Designing a minibinder against a DUF6285 domain-containing protein

The target is a DUF6285 domain-containing protein from Oxalobacteraceae.

Target sequence: MSDRPDGQDLLRTAREELMKRLLPALPADLRYQALMIANAMAIAARELDAGAAGQLQELAGQRALLQDAESEAPGNPEQLRQSLTSGRKRLGAAIRLGEFDADKPAHQALLRHLASSARDKVAIYNPKLLSSGDAR

Starting binder sequence: MTEEEELEELEEIAEILILALGKKLSPSLGPFFTGNPEEVLEEFLEEIEPVYYFIQRERRLLKEKK

Folding the sequences together gives this model.
């Protein structure tokens, strides 16, 4: 259990103060900037809540699809980011070569991986968009 | 699920991912941003790349079946 208030708690509290107390008092030409700051605070709080879980799930999916499951786990956040970047590029290349076409055995696994990875990112960046997806 | 239904589902996911990425990146593309906008755009493209290539290829293959 992290110490409280943690970074995400502080960000949520700061955002509430900005939105409830400062925003109504700001001149109109500064309100858009305040909303962008509030949005950045909300995203950062959700990133801290999520930690690396979505990134590690994306990496594991990449490795399963690219048959690299025996690769060493990243030792730090920079290695994780580099591994994800490399995996996205390799996956994109394989897609362009037809290795995941509808007649290939991993086609459905790729579709599920892409959908799941995208939804994890949307949940951090703008979770309201996931509620709209239920209408479809 | 038909290939056309799979494509439609992925296109919807791509749309919400693009909108969500735009919301994430908007402070870095706003008028007070002092960093490098080319780097921000490259990071955006990196995050959507496999989804984009899958959709592009499926559209091409569906067109060729006609």
């Amino acid at each position: 259990m992290s110490d409280r208030p943690d970074g995400q708690d502080l960000l949520r509290t700061a955002r509430e103060e900005l939105m409830k107390r400062l925003l109504p008092a700001l001149p109109a030409d500064l309100r858009y900037q305040a909303l962008m700051i509030a949005n950045a605070m909300a995203i950062a709080a959700r990133e801290l809540d999520a930690g690396a879980a979505g990134q590690l799930q994306e990496l594991a999916g990449q490795r399963a699809l690219l048959q690299d499951a025996e690769s060493e786990a990243p030792g730090n956040p920079e290695q994780l980011r580099q591994s994800l970047t490399s995996g996205r590029k390799r996956l994109g290349a394989a897609i362009r070569l037809g290795e995941f076409d509808a007649d290939k055995p991993a086609h459905q696994a790729l579709l599920r991986h892409l959908a799941s990875s995208a939804r994890d990112k949307v949940a951090i960046y703008n979770p309201k968009l996931l509620s709209s997806g239920d209408a479809r | 699920m038909t290939e056309e239904e799979e494509l439609e589902e992925l296109e919807e996911i791509a749309e919400i991912l693009i909108l969500a990425l735009g919301k994430k990146l908007s402070p870095s593309l706003g008028p007070f941003f002092t960093g490098n906008p080319e780097e921000v755009l490259e990071e955006f493209l990196e995050e959507i790349e496999p989804v984009y290539y899958f959709i592009q290829r499926e559209r091409r293959l569906l067109k060729e079946k006609k």

All structures and binding effects described here are computed predictions, not measurements.

Trial 1. Q: What does Lys23→Phe, in the binder's first helix, do? A: Predicted binding is reduced. Lysine hydrogen-bonds to the backbone of target Asn39 and touches Asn126, whereas phenylalanine lies against target Ile43 and Tyr125. The ring cannot supply that hydrogen bond, which may explain the loss.

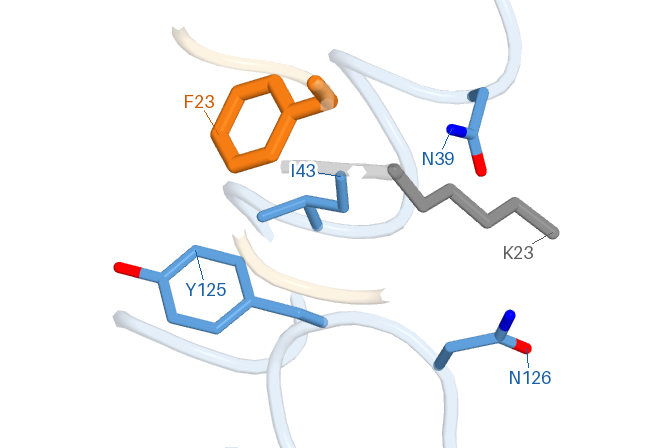
Lys23→Phe near target Asn39, Ile43, Tyr125 and Asn126, with the old side chain gray, the new one orange and target residues blue. The close-ups each come from a single predicted structure, whose polar contacts are dashed; the text counts only contacts that most of the models share.

Trial 2. Q: How does Gly30→Arg/Glu47→Gln/Arg57→Gln, spanning the loop and second helix, fare? A: It is strongly disfavored by the calculation, which finds no reliable bound arrangement. Gly30 only grazes target Met36, Glu47 hydrogen-bonds to target Tyr125, and Arg57 forms a salt bridge with target Asp101. Losing that charge pair could matter, but no replacement can be singled out.

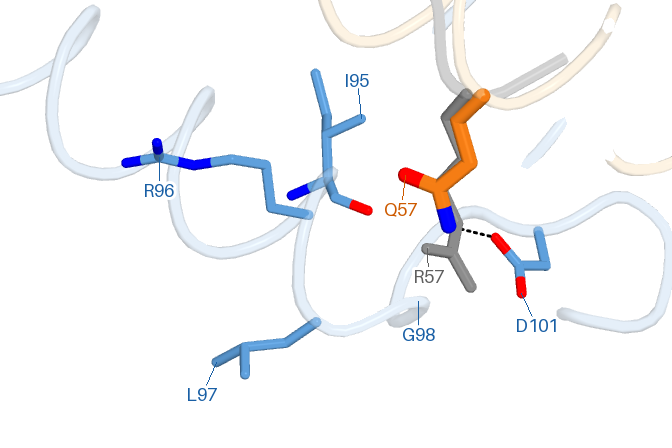
Arg57→Gln near target Arg96, Gly98 and Asp101.

Trial 3. Q: What follows from Phe32→Thr/Phe54→Asn/Leu61→Val, in the loop and second helix? A: Predicted binding is greatly reduced, and the binder cannot be placed with confidence. Phe32 contacts target Gln33, Phe54 nestles among target Ile95, His107, Leu110 and Leu114, and Leu61 is peripheral. Small polar side chains probably cannot reproduce the rings' packing.

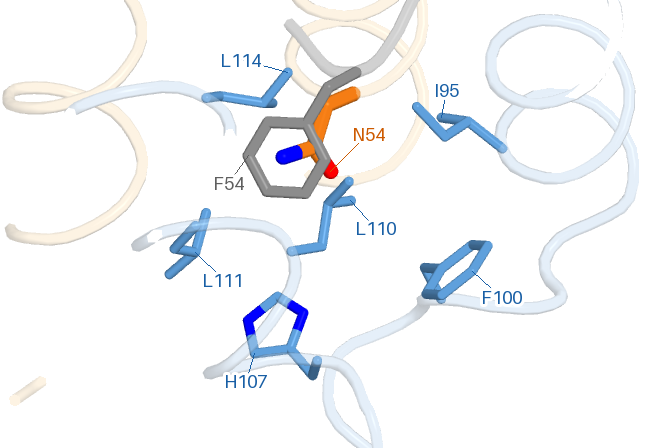
Phe54→Asn near target Ile95, His107, Leu110 and Leu114.

Trial 4. Q: What about Ile13→Tyr in the first helix? A: It comes out behind in the prediction. Isoleucine rests against target Ala115 and Arg119, while tyrosine keeps only Ala115. Binder Glu9 also loses its salt bridge to Arg119, suggesting that the bulky ring disturbs its surroundings.

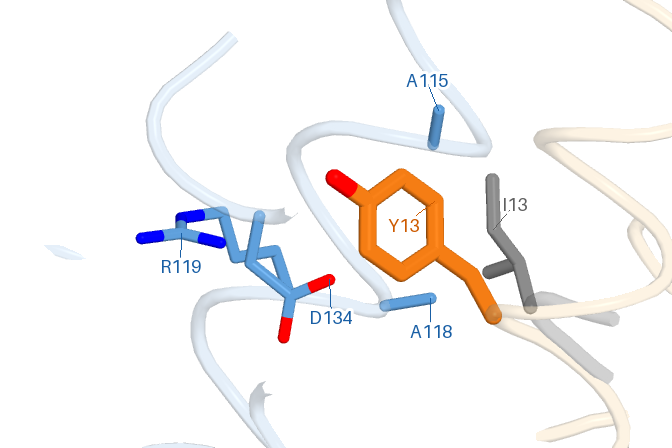
Ile13→Tyr near target Ala115, Ala118 and Arg119.

Trial 5. Q: How does Phe54→Trp, in the second helix, compare? A: The binder is far less likely to bind, by the model, and has no dependable placement. Tryptophan is still aromatic, so the largely hydrophobic pocket at target Ile95, His107, Leu110 and Leu114 may simply lack room for it.

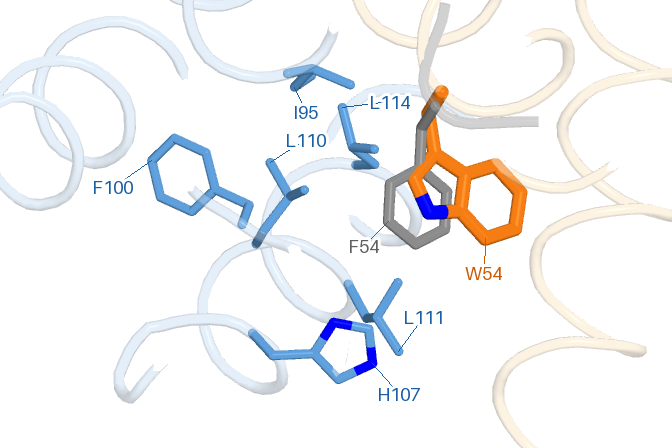
Phe54→Trp near target Ile95, His107, Leu110 and Leu114.

Trial 6. Q: What does Pro27→Ile, at the end of the first helix, do? A: Predicted binding is improved, and this becomes the running best. Proline contacts only target Ala40, while isoleucine also reaches Met36 and Asn39. The broader nonpolar coverage apparently outweighs the loss of binder Lys23's hydrogen bond to Asn39.

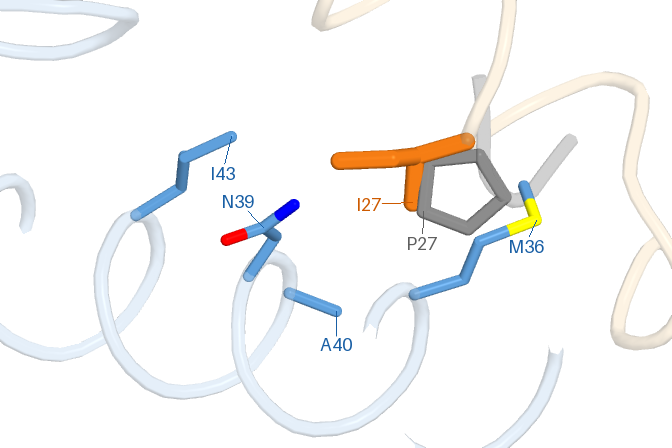
Pro27→Ile near target Met36, Asn39 and Ala40.

Trial 7. Q: What is the effect of Ile13→Val in the first helix? A: Predicted binding is essentially unchanged, so isoleucine stays. The shorter valine gives up target Ala115 and Ala118 but keeps Arg119. This site seems to accept a smaller branched side chain more readily than tyrosine's ring.

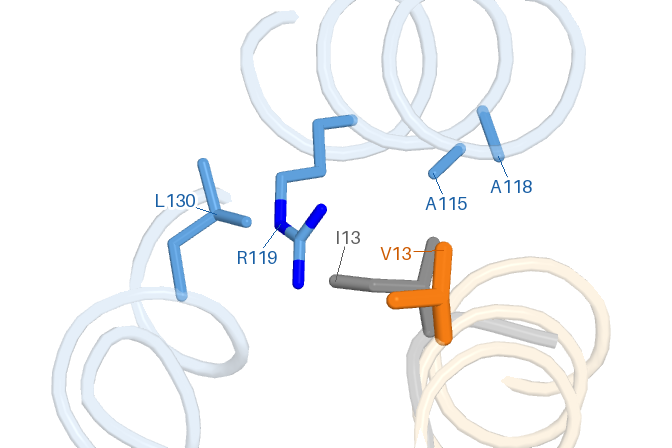
Ile13→Val near target Ala115, Ala118 and Arg119.

Trial 8. Q: How does Ala20→Ile, in the first helix, fare? A: The calculation disfavors it. Isoleucine keeps alanine's contact with target Val122 and adds Tyr125, but binder Leu17, Leu21 and Lys23 lose touch with target Ala118, Tyr125 and Asn39, respectively. The extra bulk may prop the helix away.

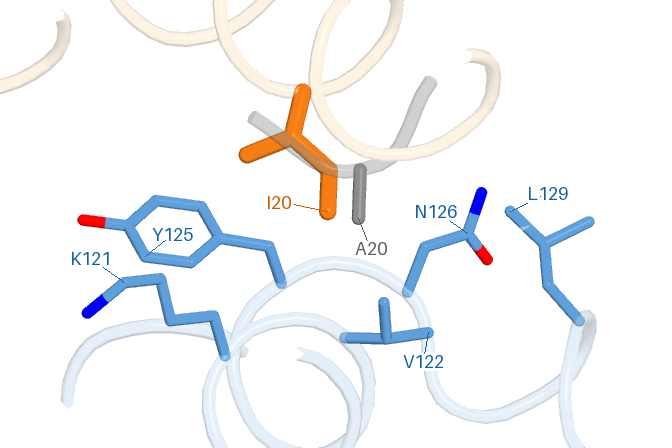
Ala20→Ile near target Val122 and Tyr125.

Trial 9. Q: What happens with Glu3→Leu at the start of the first helix? A: The prediction is about level, and glutamate stays. Both residues touch target His107 and Gln108. Leucine trades a hydrogen bond to His107 for nonpolar contact with target Leu111, and the two effects may cancel.

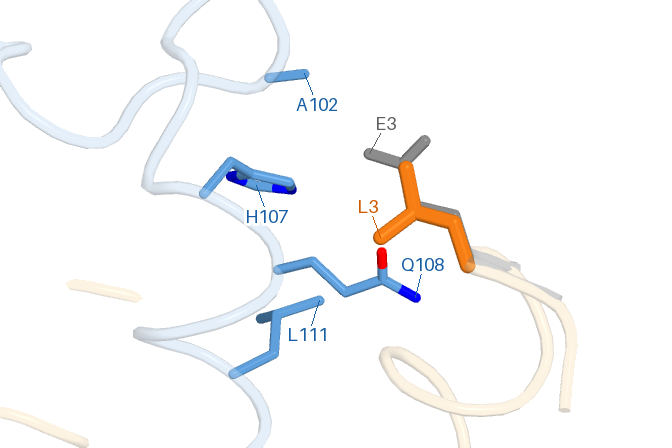
Glu3→Leu near target His107, Gln108 and Leu111.

Trial 10. Q: What does Pro50→Met do in the second helix? A: Predicted binding is reduced. Methionine extends proline's contact with target Arg88 to Leu91, Gly92 and Ile95, but binder Glu46 loses its hydrogen bond to target Thr85. The longer side chain may shift the helix, costing more than it gains.

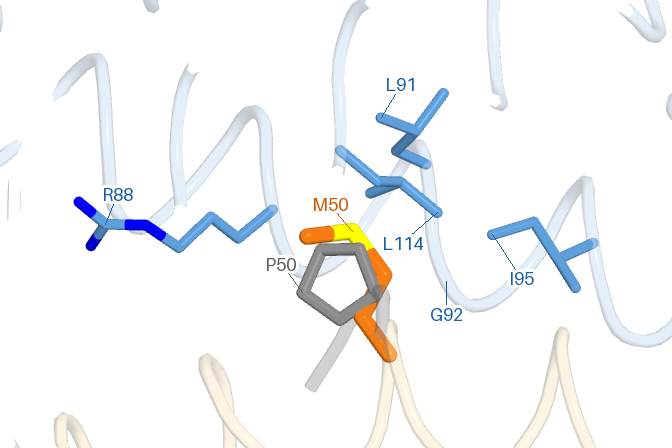
Pro50→Met near target Arg88, Leu91, Gly92 and Ile95.

Trial 11. Q: How does Glu9→Ser/Arg57→Asp/Leu61→Ile, across both helices, compare? A: It falls behind in the prediction. Ser9 loses the salt bridge to target Arg119. Asp57 loses arginine's hydrogen bond to the target Arg96 backbone and puts a negative charge beside target Asp101, which Ile61 now contacts. Poorer charge pairing is a likely cause, though the replacements are not separated.

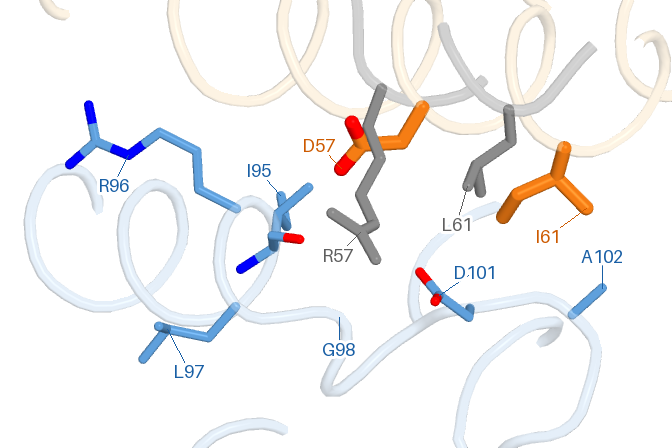
Arg57→Asp/Leu61→Ile near target Arg96, Gly98 and Asp101.

Trial 12. Q: What follows from Ile16→Lys in the first helix? A: The calculation favors it, making it the running best. Lysine gives up target Val122 but still lies along Leu129 and adds a hydrogen bond to its backbone. A long carbon chain with a polar tip seems to suit this spot.

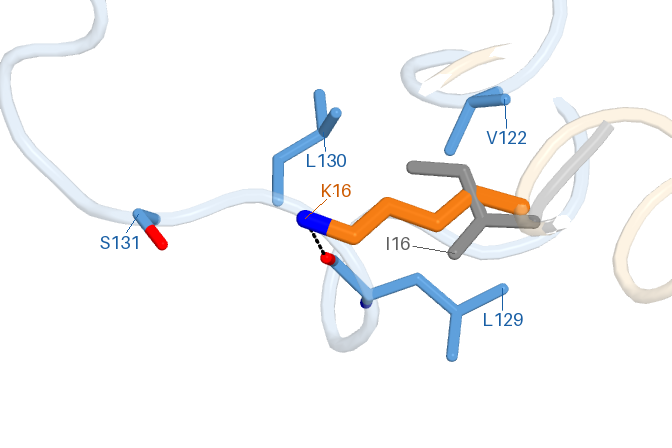
Ile16→Lys near target Val122 and Leu129.

Trial 13. Q: What about Glu6→Trp in the first helix? A: The binder is less likely to bind, by the model. Tryptophan keeps contact with target Leu111 but loses glutamate's hydrogen bond to Gln108 and salt bridge to Arg112. These polar neighbors appear to prefer an acidic partner.

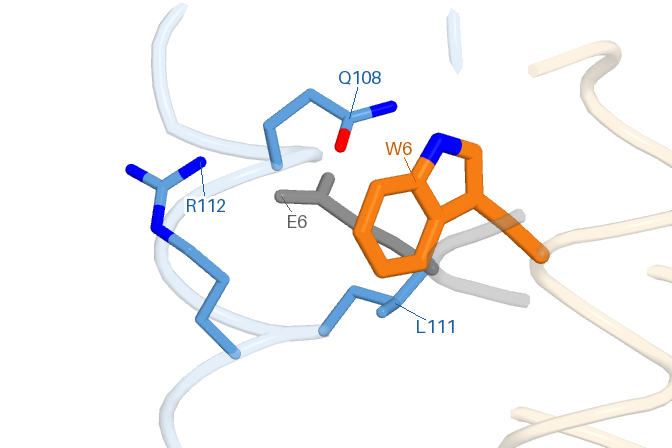
Glu6→Trp near target Gln108, Leu111 and Arg112.

Trial 14. Q: What does Lys23→Phe do in the first helix of the present running best? A: Predicted binding is about unchanged, and lysine stays. Both residues contact target Asn39 and Asn126, and phenylalanine removes a positive charge near target Arg46. Unlike in trial 1, lysine has no backbone hydrogen bond to lose, which may explain the difference.

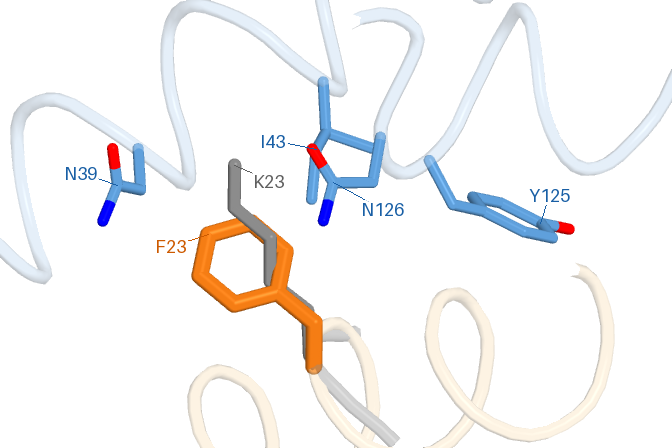
Lys23→Phe near target Asn39 and Asn126.

Trial 15. Q: How does Leu7→Trp/Leu10→Asn/Leu61→Met, across both helices, fare? A: It comes out far behind in the prediction. Trp7 loses leucine's contact with target Leu111, Asn10 keeps Leu111 but loses Leu114 and Ala115, and position 61 remains marginal. Poorer coverage of this hydrophobic stretch is a plausible shared cause.

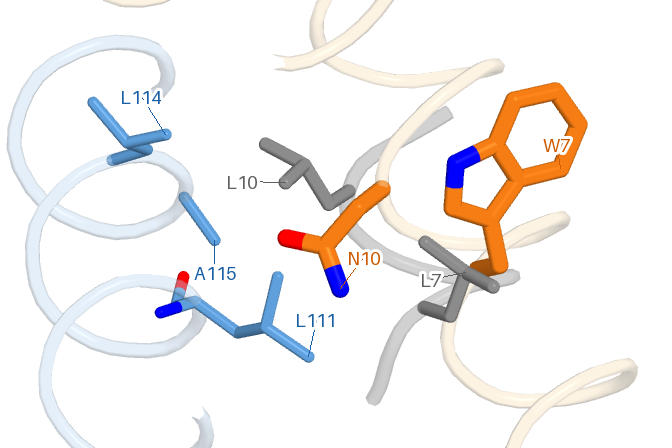
Leu7→Trp/Leu10→Asn near target Leu111, Leu114 and Ala115.

Trial 16. Q: What is the effect of Ala20→Phe/Ile27→Ala/Phe32→Trp, in the first helix and loop? A: Predicted binding drops sharply. Phe20 leaves target Val122 for Tyr125 and Asn126. Ala27 and Trp32 give up nearly all the packing on target Met36, Ile37, Asn39 and Ala40. Crowding at one site and lost coverage at the other may both contribute.

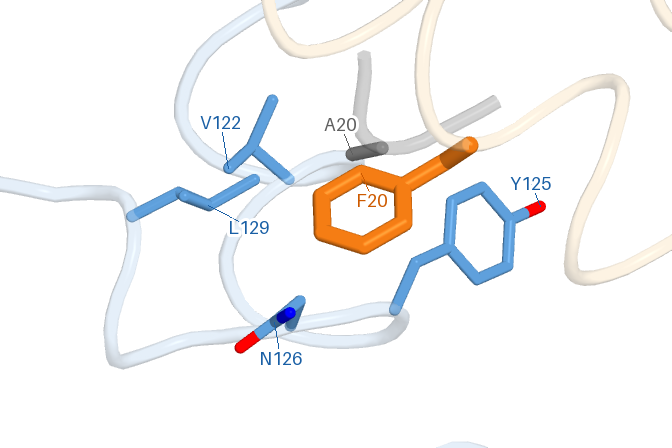
Ala20→Phe near target Val122, Tyr125 and Asn126.

Trial 17. Q: What does Gln56→Glu do in the second helix? A: It leaves predicted binding much the same and is not kept. Neither residue makes lasting contact with the target, so the added charge probably has little to act on.

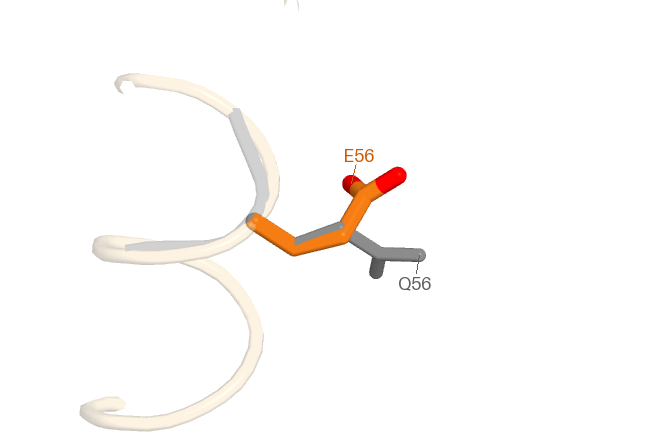
Gln56→Glu, with no target residue close enough to be drawn.

Trial 18. Q: How does Leu10→Met/Glu47→Gln/Gln56→Glu, across both helices, compare? A: It comes out ahead in the prediction and becomes the running best. Met10 keeps target Leu111 and Leu114 but loses Ala115. Gln47 settles against target Lys121, which glutamate only brushes, and Glu56 makes no steady contact. Gln56→Glu alone is neutral, pointing toward the other replacements, but the contacts do not clearly explain the gain.

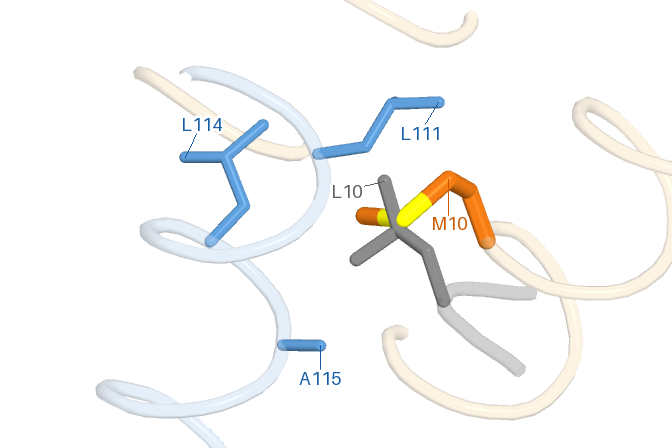
Leu10→Met near target Leu111, Leu114 and Ala115.

Trial 19. Q: What happens with Leu17→Ile/Phe32→Leu/Phe54→Lys, in both helices and the loop? A: The calculation strongly disfavors it. Ile17 loses target Lys121, and Leu32 loses target Met36. Lys54 hydrogen-bonds to target His107 and the Phe100 backbone, but puts a charge among Ile95, Leu110, Leu111 and Leu114. Burying that charge may be costly, though its share is not isolated.

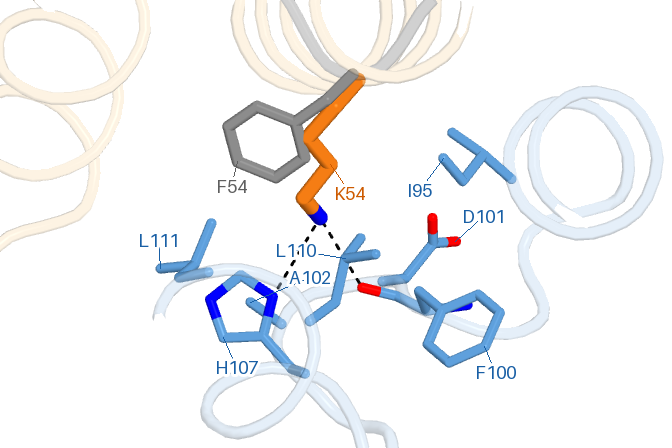
Phe54→Lys near target Ile95, Phe100, His107, Leu110 and Leu111.

The overall best is the design from trial 18, carrying Leu10→Met/Ile16→Lys/Pro27→Ile/Glu47→Gln/Gln56→Glu. Its predicted binding is greatly improved over the start, and its interface is modelled with confidence.

Final binder sequence: MTEEEELEEMEEIAEKLILALGKKLSISLGPFFTGNPEEVLEEFLEQIEPVYYFIERERRLLKEKK

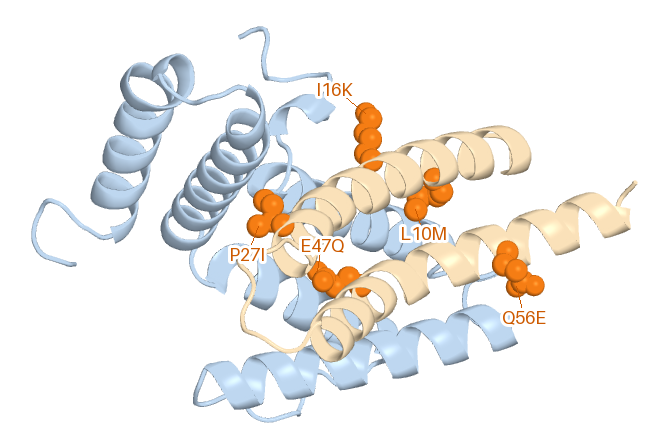
The final complex, with the target pale blue, the binder pale orange and side chains that differ from the start as orange spheres.

For this target, the predictions favor a hydrophobic core of well-matched size. Binder Phe54 and Met10 cover target Leu111 and Leu114, while Ile27 and Phe32 cover the helix bearing target Met36 and Ala40. Along the first helix, the predictions favor isoleucine or valine at 13, leucine at 17 and a small alanine at 20, opposite target Val122.

Around that core, they favor polar partners: binder Glu6 by target Gln108, Glu46 by target Thr85, Arg57 by target Asp101, and Lys16 along target Leu129. Positions 3 and 56 tolerate the replacements tried. The predictions disfavor extra bulk at 6, 13, 20, 50 and 54, even when it adds contacts. Polar residues at 10 or 54 and an acid at 57 also look best avoided, although that evidence comes only from combined replacements.